Side-chain chemistry of a minibinder against Deipe_0552

The site on the UPF0301 protein Deipe_0552 posed a mixed chemical problem. It was made mostly of loops, in which greasy methionines, leucines and prolines lay among polar side chains and exposed peptide groups. A binder had to cover the nonpolar surface while compensating any polar group that it took out of water.

The target sequence was: MTAPLTYLVASPHMVGTMFERAVVLLLEHSANGAMGLIVNLQTEMPIGELLAIAEGRTDHAFLGGPVEPQVGWCLYETPTGKPGELRLAATLHVTSGLEVLQEVLEQGGEFMLLLGYAGWSAGQLELETRAGSWVFLEAGPELALQIPAEERWDKAWELLGVDPHSLASGGAQA

The starting design, a 71-residue minibinder, was: ETQKQYRLLLKVLKLLARLNQNRGSFEAKFSNGEIVIVDANNKSLDKFYDKYLKGQEKKPDKKFIFISFIG

Co-folded model of the target and the binder:
């Protein structure tokens, strides 16, 4: 059984920031704040240049967010069974552990390496959402991994059933 | 290859700065408790790298801990 995941979808108000057209996979949301990974900010940096265990790999790294970009995260489809693996859905797992990442690279399958994360302090996400910066979307894991990164923002708005530009046409920048 | 990793980090920080129109700052923390605020632009990030990250293996009492964009 696949439970839906929660995403934050950036409104057009975010033009000119790193969150322009961002889709954020929300990993934590509580009274203490929120944490997530931007799943569609792909860079031109091959992961083989970032990690010795990925030498020769040409897969491009993603920027997961502006917080601690020296810390890598891996989203991946096929579970490894190793300690340090967090299951988000049947076909989506996350780790920050190098040992787990090594197994992910060896076993094959879909994966993403992300640098850093996005964070919100207590109450901050709620304020930004009320100001029109974000829309919450519940969707399957494929939006984070299997759907092509450049299509994820448009797909997210399609799933919401809303034209994002109709929201931005009357608003001030958030 | 610690210095290669820090040069790659510098590249990522510059990309983050550019994506935010070269506005805002980063906050970096070191093992001795020092906090460094560095403006999010190429010149400031190059100076930060040269002063704090270059030769990090020769600074055992001032190890780099983390850095984050703070707006």
């Amino acid at each position: 059984m696949t439970a839906p995941l929660t995403y934050l979808v950036a409104s057009p108000h975010m033009v000119g920031t790193m969150f322009e057209r961002a889709v954020v996979l929300l990993l934590e949301h509580s009274a203490n704040g929120a944490m997530g990974l931007i799943v569609n900010l792909q860079t031109e940096m091959p992961i083989g240049e970032l990690l010795a265990i990925a030498e020769g790999r040409t897969d491009h790294a993603f920027l997961g967010g502006p917080v601690e970009p020296q810390v890598g995260w891996c989203l991946y489809e096929t579970p490894t069974g190793k300690p340090g693996e967090l299951r988000l859905a049947a076909t989506l797992h996350v780790t920050s552990g190098l040992e787990v990442l090594q197994e992910v690279l060896e076993q094959g399958g879909e994966f993403m390496l992300l640098l850093g994360y996005a964070g919100w302090s207590a109450g901050q996400l709620e304020l930004e959402t009320r100001a029109g910066s974000w829309v919450f979307l519940e969707a399957g894991p494929e939006l984070a991994l299997q759907i092509p990164a450049e299509e994820r923002w448009d797909k997210a708005w399609e799933l919401l059933g809303v034209d994002p530009h109709s929201l931005a046409s009357g608003g001030a920048q958030a | 290859e610690t210095q290669k990793q820090y040069r790659l980090l510098l590249k990522v920080l510059k990309l983050l700065a550019r994506l935010n129109q070269n506005r805002g700052s980063f906050e970096a923390k070191f093992s001795n408790g020092e906090i460094v605020i560095v403006d999010a632009n190429n010149k400031s990030l190059d100076k930060f790298y040269d002063k704090y990250l270059k030769g990090q293996e020769k600074k055992p009492d001032k190890k780099f801990i983390f850095i984050s964009f703070i707006g």

Every structure described here, and every gain, loss or lack of change, was a computational estimate rather than a measurement. The binder met the target mainly through its first helix and third strand. Each mutation was made on the best design so far, which I will call the template.

L13I moved the branch point of binder Leu13, a first-helix residue that only grazed target Pro69. Checked in silico, it looked like a wash. Isoleucine grazed the same proline, so the position was probably too peripheral for this change of shape to matter.

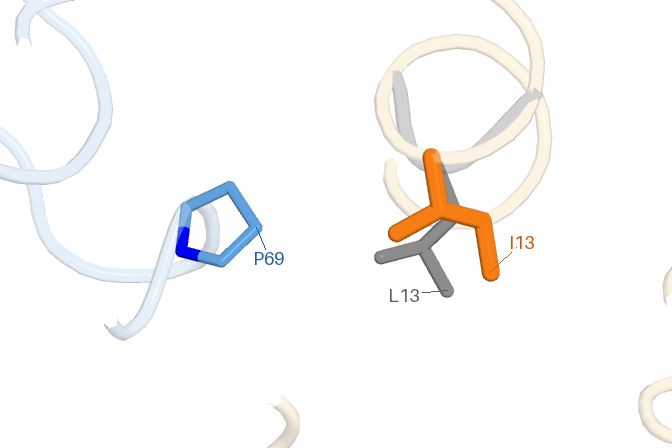
L13I is shown beside target Pro69, with the old side chain in gray, the new one in orange and the target in blue. Only one of the repeated predictions is pictured each time, with dashes for its possible hydrogen bonds; a bond that most other predictions lack is treated as absent in the text.

L9F put an aromatic ring in place of Leu9, which rested on target Pro69 and Gln70 from the same helix. The prediction flagged a possible affinity loss. The mutant could not be placed reliably on the target, leaving only a guess that the ring was too bulky.

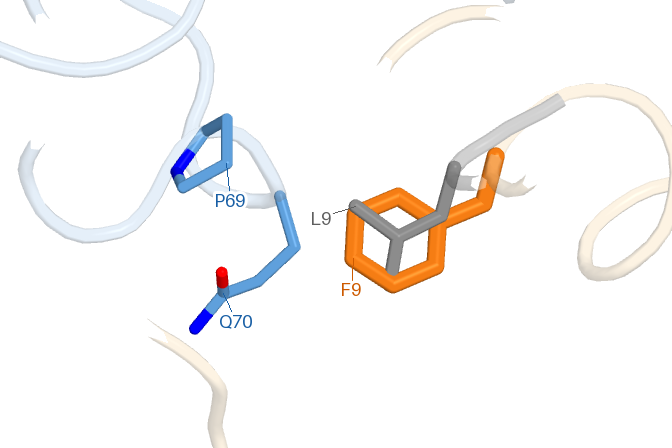
L9F is shown with target Pro69 and Gln70.

F64S exchanged Phe64, a binder loop residue lying against target Gln70, for a small polar one. This mutant was expected to bind less avidly than the template. Its binding geometry was uncertain, but serine plausibly left bare a surface that the ring had covered.

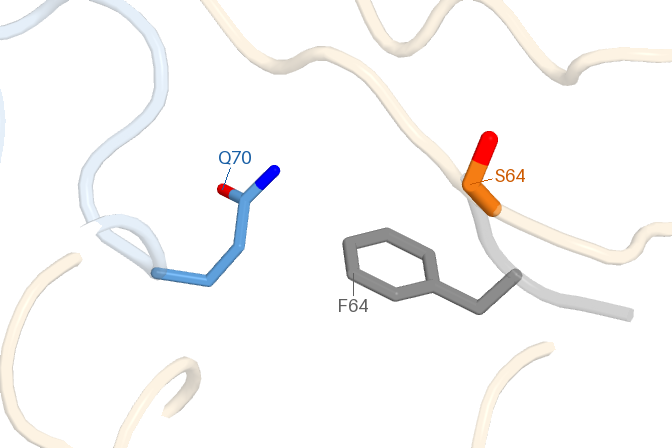
F64S is shown with target Gln70.

L19Q altered Leu19, late in the binder's first helix, which touched target Met18 and Leu41 and shared a main-chain hydrogen bond with Met18. The modelled interaction kept the strength of the template. Glutamine retained both neighbours and bonded to the Met18 backbone. Elsewhere, binder Lys11 gained a salt bridge to target Glu49 and binder Val12 reached target Leu115, while binder Leu15 and Leu16 lost target Leu63 and Met18, respectively. These shifts may have cancelled out.

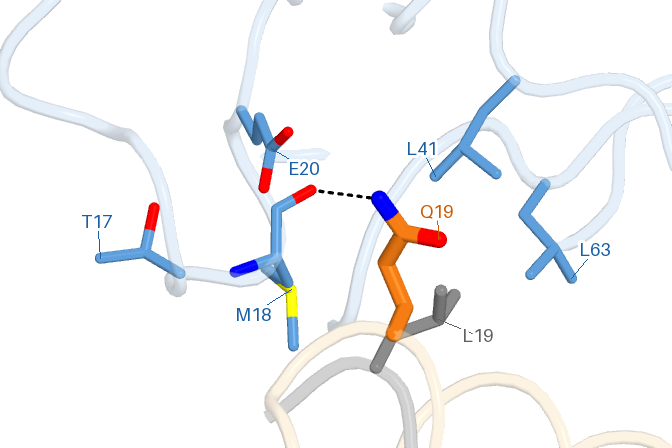
L19Q is shown with target Thr17, Met18, Glu20, Leu41 and Leu63.

L19V shortened that same leucine beside target Met18 and Leu41. When binding was assessed, the variant was predicted to hold as strongly as the template. Valine touched both residues and target Leu63, but lacked the main-chain hydrogen bond. Neighbouring contacts were again traded, suggesting that the helix could settle around different side chains here.

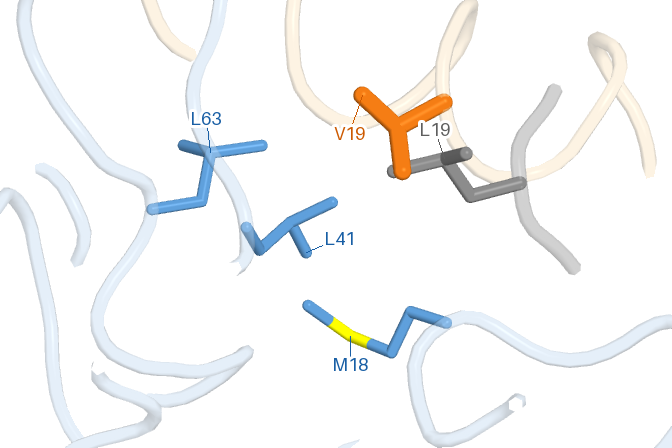
L19V is shown with target Met18, Leu41 and Leu63.

Q21G removed the side chain of Gln21, a binder loop residue that leaned on target Gly16. The computational check showed little difference. Glycine made no lasting contact, so the original one was probably worth little.

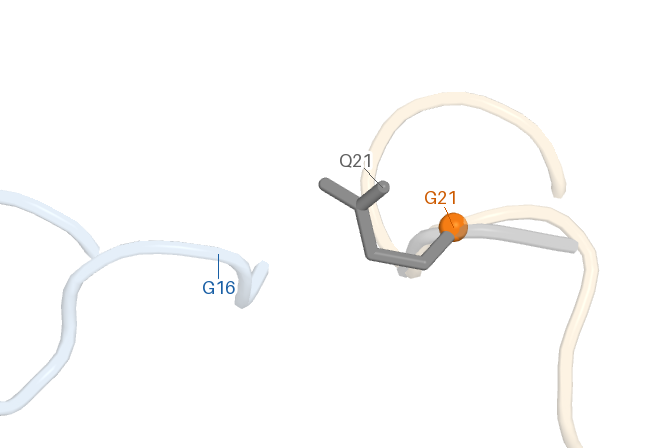
Q21G is shown with target Gly16.

N20D placed a charge at Asn20, which ended the binder's first helix, sat against target Met18 and hydrogen-bonded to its backbone. It was flagged as possibly neutral for predicted affinity. Aspartate preserved both interactions, presumably because it has nearly the same shape and can also accept a hydrogen bond.

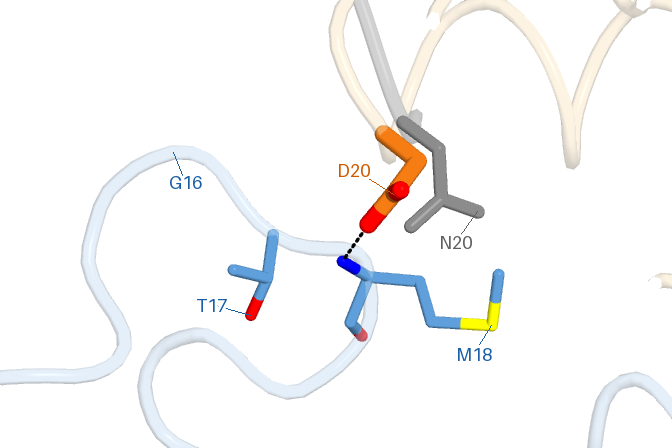
N20D is shown with target Gly16, Thr17 and Met18.

F69I replaced Phe69 of the binder's third strand, which lay on target Pro66 and made a main-chain hydrogen bond to it. By the calculation, this mutant should bind less avidly than the template. No dependable arrangement emerged, though aromatic faces pair well with proline rings, and isoleucine may have forfeited that fit.

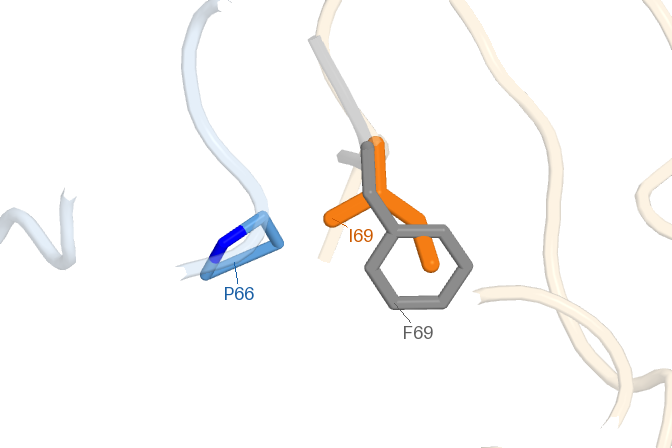
F69I is shown with target Pro66.

N20F put a large ring in place of binder Asn20, the hydrogen-bond partner of target Met18. The computed interaction lost a great deal of strength against the template, and the complex could not be modelled with confidence. Since aspartate had been tolerated, the position likely needed a small residue able to bond to the target backbone.

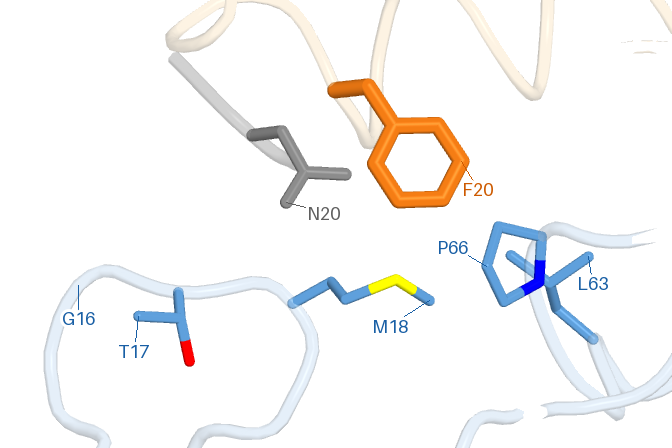
N20F is shown with target Gly16, Thr17, Met18, Leu63 and Pro66.

F69Y added a hydroxyl to binder Phe69, the ring on target Pro66. Assessed for binding, this variant was predicted to hold more strongly, and it became the template. Tyrosine kept both the packing and the main-chain hydrogen bond. Together with the isoleucine result, this suggested a preference for an aromatic ring, although no new contact explained the benefit of the hydroxyl.

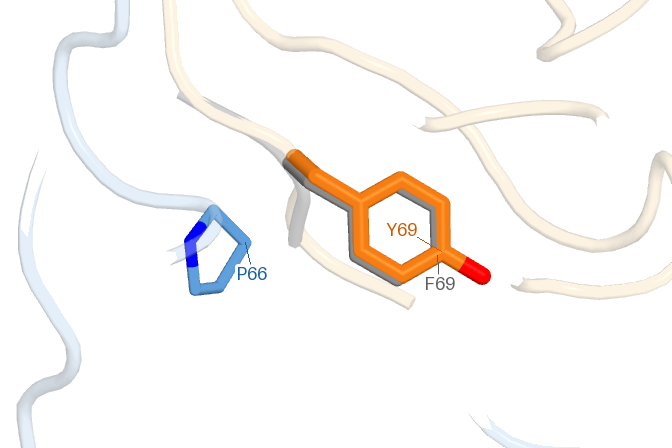
F69Y is shown with target Pro66.

I67R, made on the Tyr69 template, brought a long cation to binder Ile67, a strand residue whose backbone paired with that of target Glu68. In silico it looked like a severe downgrade. There was no trustworthy structure to inspect. Beta-branched residues favor extended strands, so arginine may have unsettled the pairing or placed charge in a nonpolar setting.

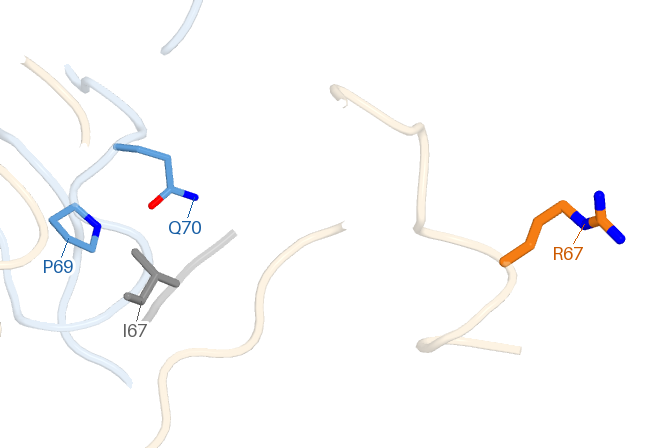
I67R, laid onto the earlier design's pose, is shown with target Pro69 and Gln70.

F66I changed the adjacent strand residue, Phe66, which rested against target Glu68. The calculation raised a flag for a possible loss of affinity. Isoleucine still touched that glutamate, so the contacts did not account for the drop.

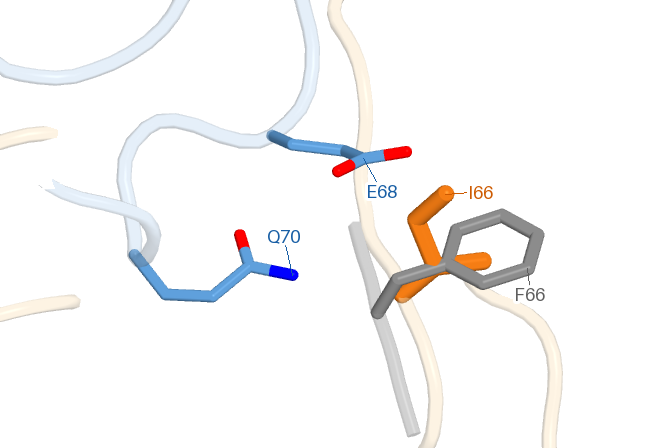
F66I is shown with target Glu68 and Gln70.

V12Q introduced a longer, polar side chain at Val12, where the binder's first helix nestled against target Met45 and Pro69. The mutant was expected to bind far less avidly than the template. Its placement was unresolved, but an amide would probably be both crowded and short of hydrogen-bond partners in that greasy spot.

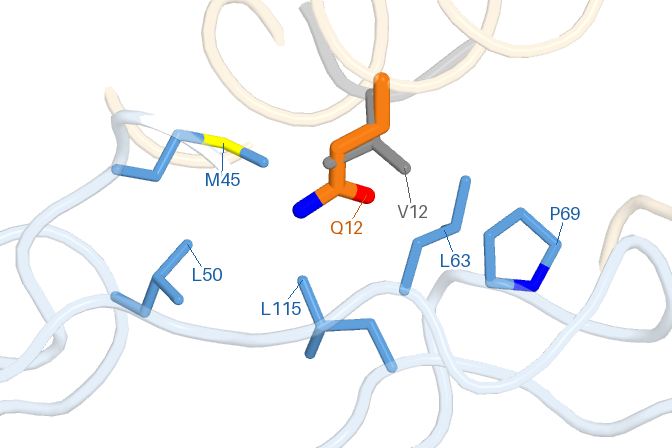
V12Q is shown with target Met45, Leu50, Leu63, Pro69 and Leu115.

L16I reshaped binder Leu16, one helical turn along, which contacted target Met18, Leu63, Pro66 and Pro69. The modelled interaction gained greatly in strength, and this design, carrying L16I+F69Y, became the template. Isoleucine kept Leu63 and both prolines, though not Met18 in this model. With no new partner to explain the gain, a closer fit to the nonpolar patch was only an inference.

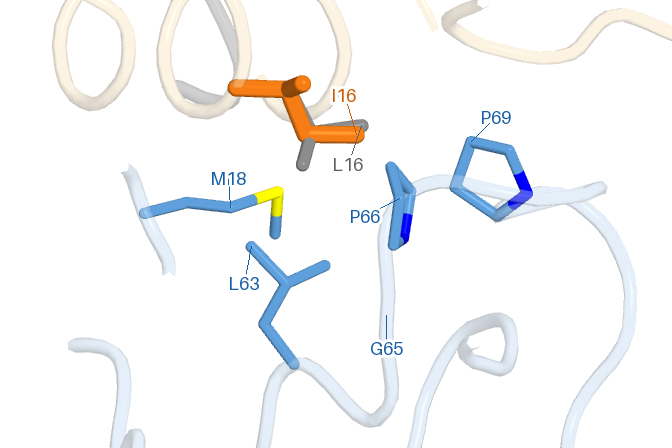
L16I is shown with target Met18, Leu63, Gly65, Pro66 and Pro69.

F66S returned to binder Phe66, against target Glu68, this time with a small polar residue. On assessment, the variant was predicted to bind far more strongly than the template, and the mutation was carried forward. Serine still touched Glu68, while binder Leu8 picked up target Met45 and binder Ile16 lost target Pro66. A small hydroxyl-bearing side chain may have suited the charged glutamate better than either phenylalanine or isoleucine, although no new hydrogen bond appeared.

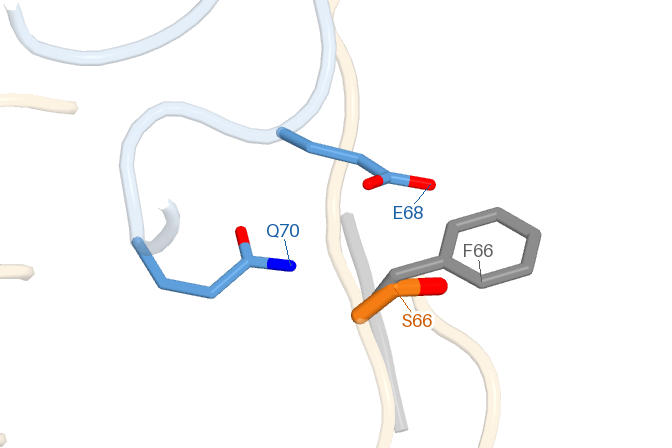
F66S is shown with target Glu68 and Gln70.

N42E, made on the L16I+F66S+F69Y template, added a negative charge at Asn42, which sat in the binder's second helix without any persistent target contact. Checked by computation, it looked like an even trade. Glutamate made no contact either, and was presumably too distant to matter.

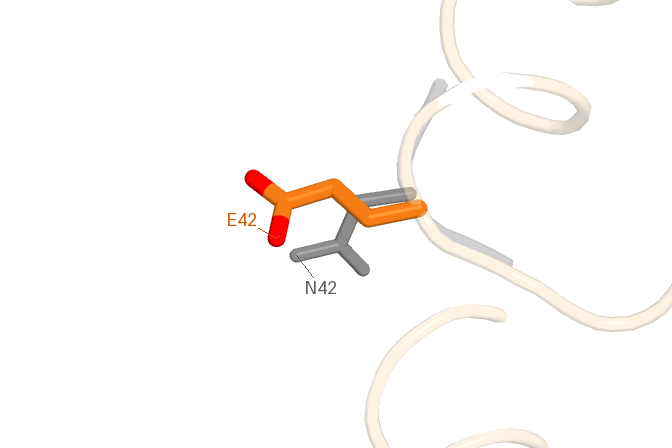
N42E is shown with no target residue near enough to draw.

L15E put an acid in place of Leu15, a first-helix residue lying against target Thr43. The prediction marked it as possibly making no difference to affinity. Glutamate only brushed target Leu63, and binder Ile67 gained a backbone hydrogen bond to target Gln70. That bond may have offset the lost packing, or the packing may have counted for little.

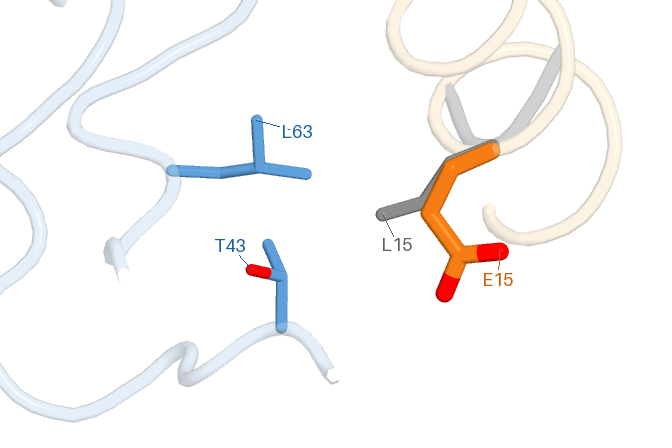
L15E is shown with target Thr43 and Leu63.

R23K swapped cations at binder Arg23, a loop residue hydrogen-bonded to the backbone of target Gly16. The mutant was expected to bind much as the template did. Lysine held no stable contact, which suggested that the bond, probably in competition with water, had contributed little.

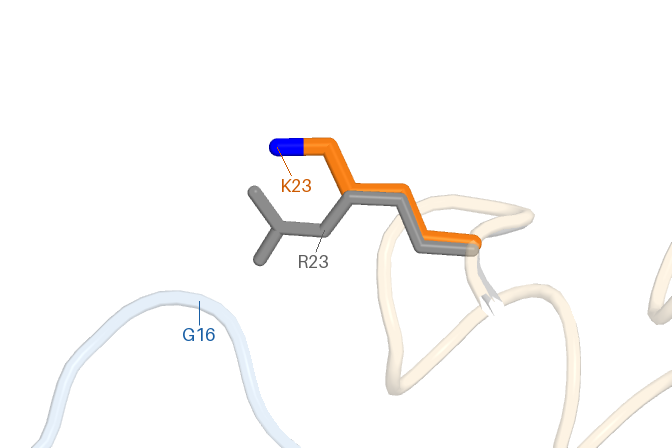
R23K is shown with target Gly16.

The best design overall was therefore L16I+F66S+F69Y. It was predicted to bind far better than the start, and its interface was modelled with confidence.

Its sequence was: ETQKQYRLLLKVLKLIARLNQNRGSFEAKFSNGEIVIVDANNKSLDKFYDKYLKGQEKKPDKKFISISYIG

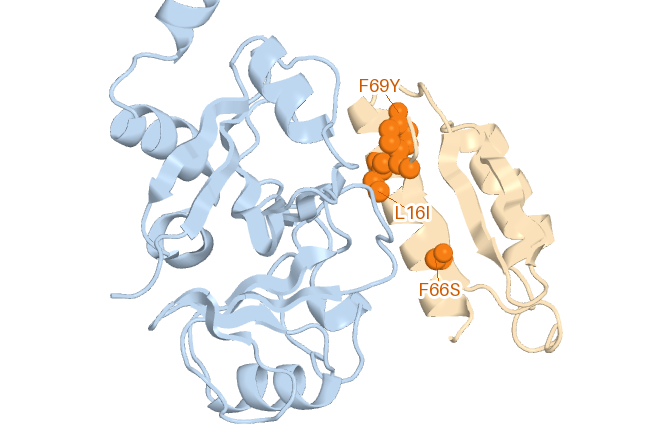
The whole final complex is shown with the target in pale blue, the binder in pale orange and the side chains changed by L16I+F66S+F69Y as orange spheres.

So what did this target want from a binder? On the first helix, the predictions favored compact nonpolar side chains around target Met45, Leu63 and Pro69: leucine at binder position 9, valine at 12 and isoleucine at 16. At position 20 they favored a small hydrogen-bonding residue, asparagine or aspartate, against the backbone of target Met18.

Along the third strand, they favored main-chain pairing with target Pro66 and Glu68, with serine at binder position 66, isoleucine at 67 and an aromatic ring, preferably tyrosine, at 69, supported by Phe64 in the nearby loop. Binder positions 13, 15, 19, 21, 23 and 42 tolerated the mutations tried, none of which was kept. The changes to avoid, by these predictions, were a bulky ring at 9 or 20, a long polar or charged side chain at 12 or 67, a large hydrophobic residue at 66, and loss of the ring at 64 or 69.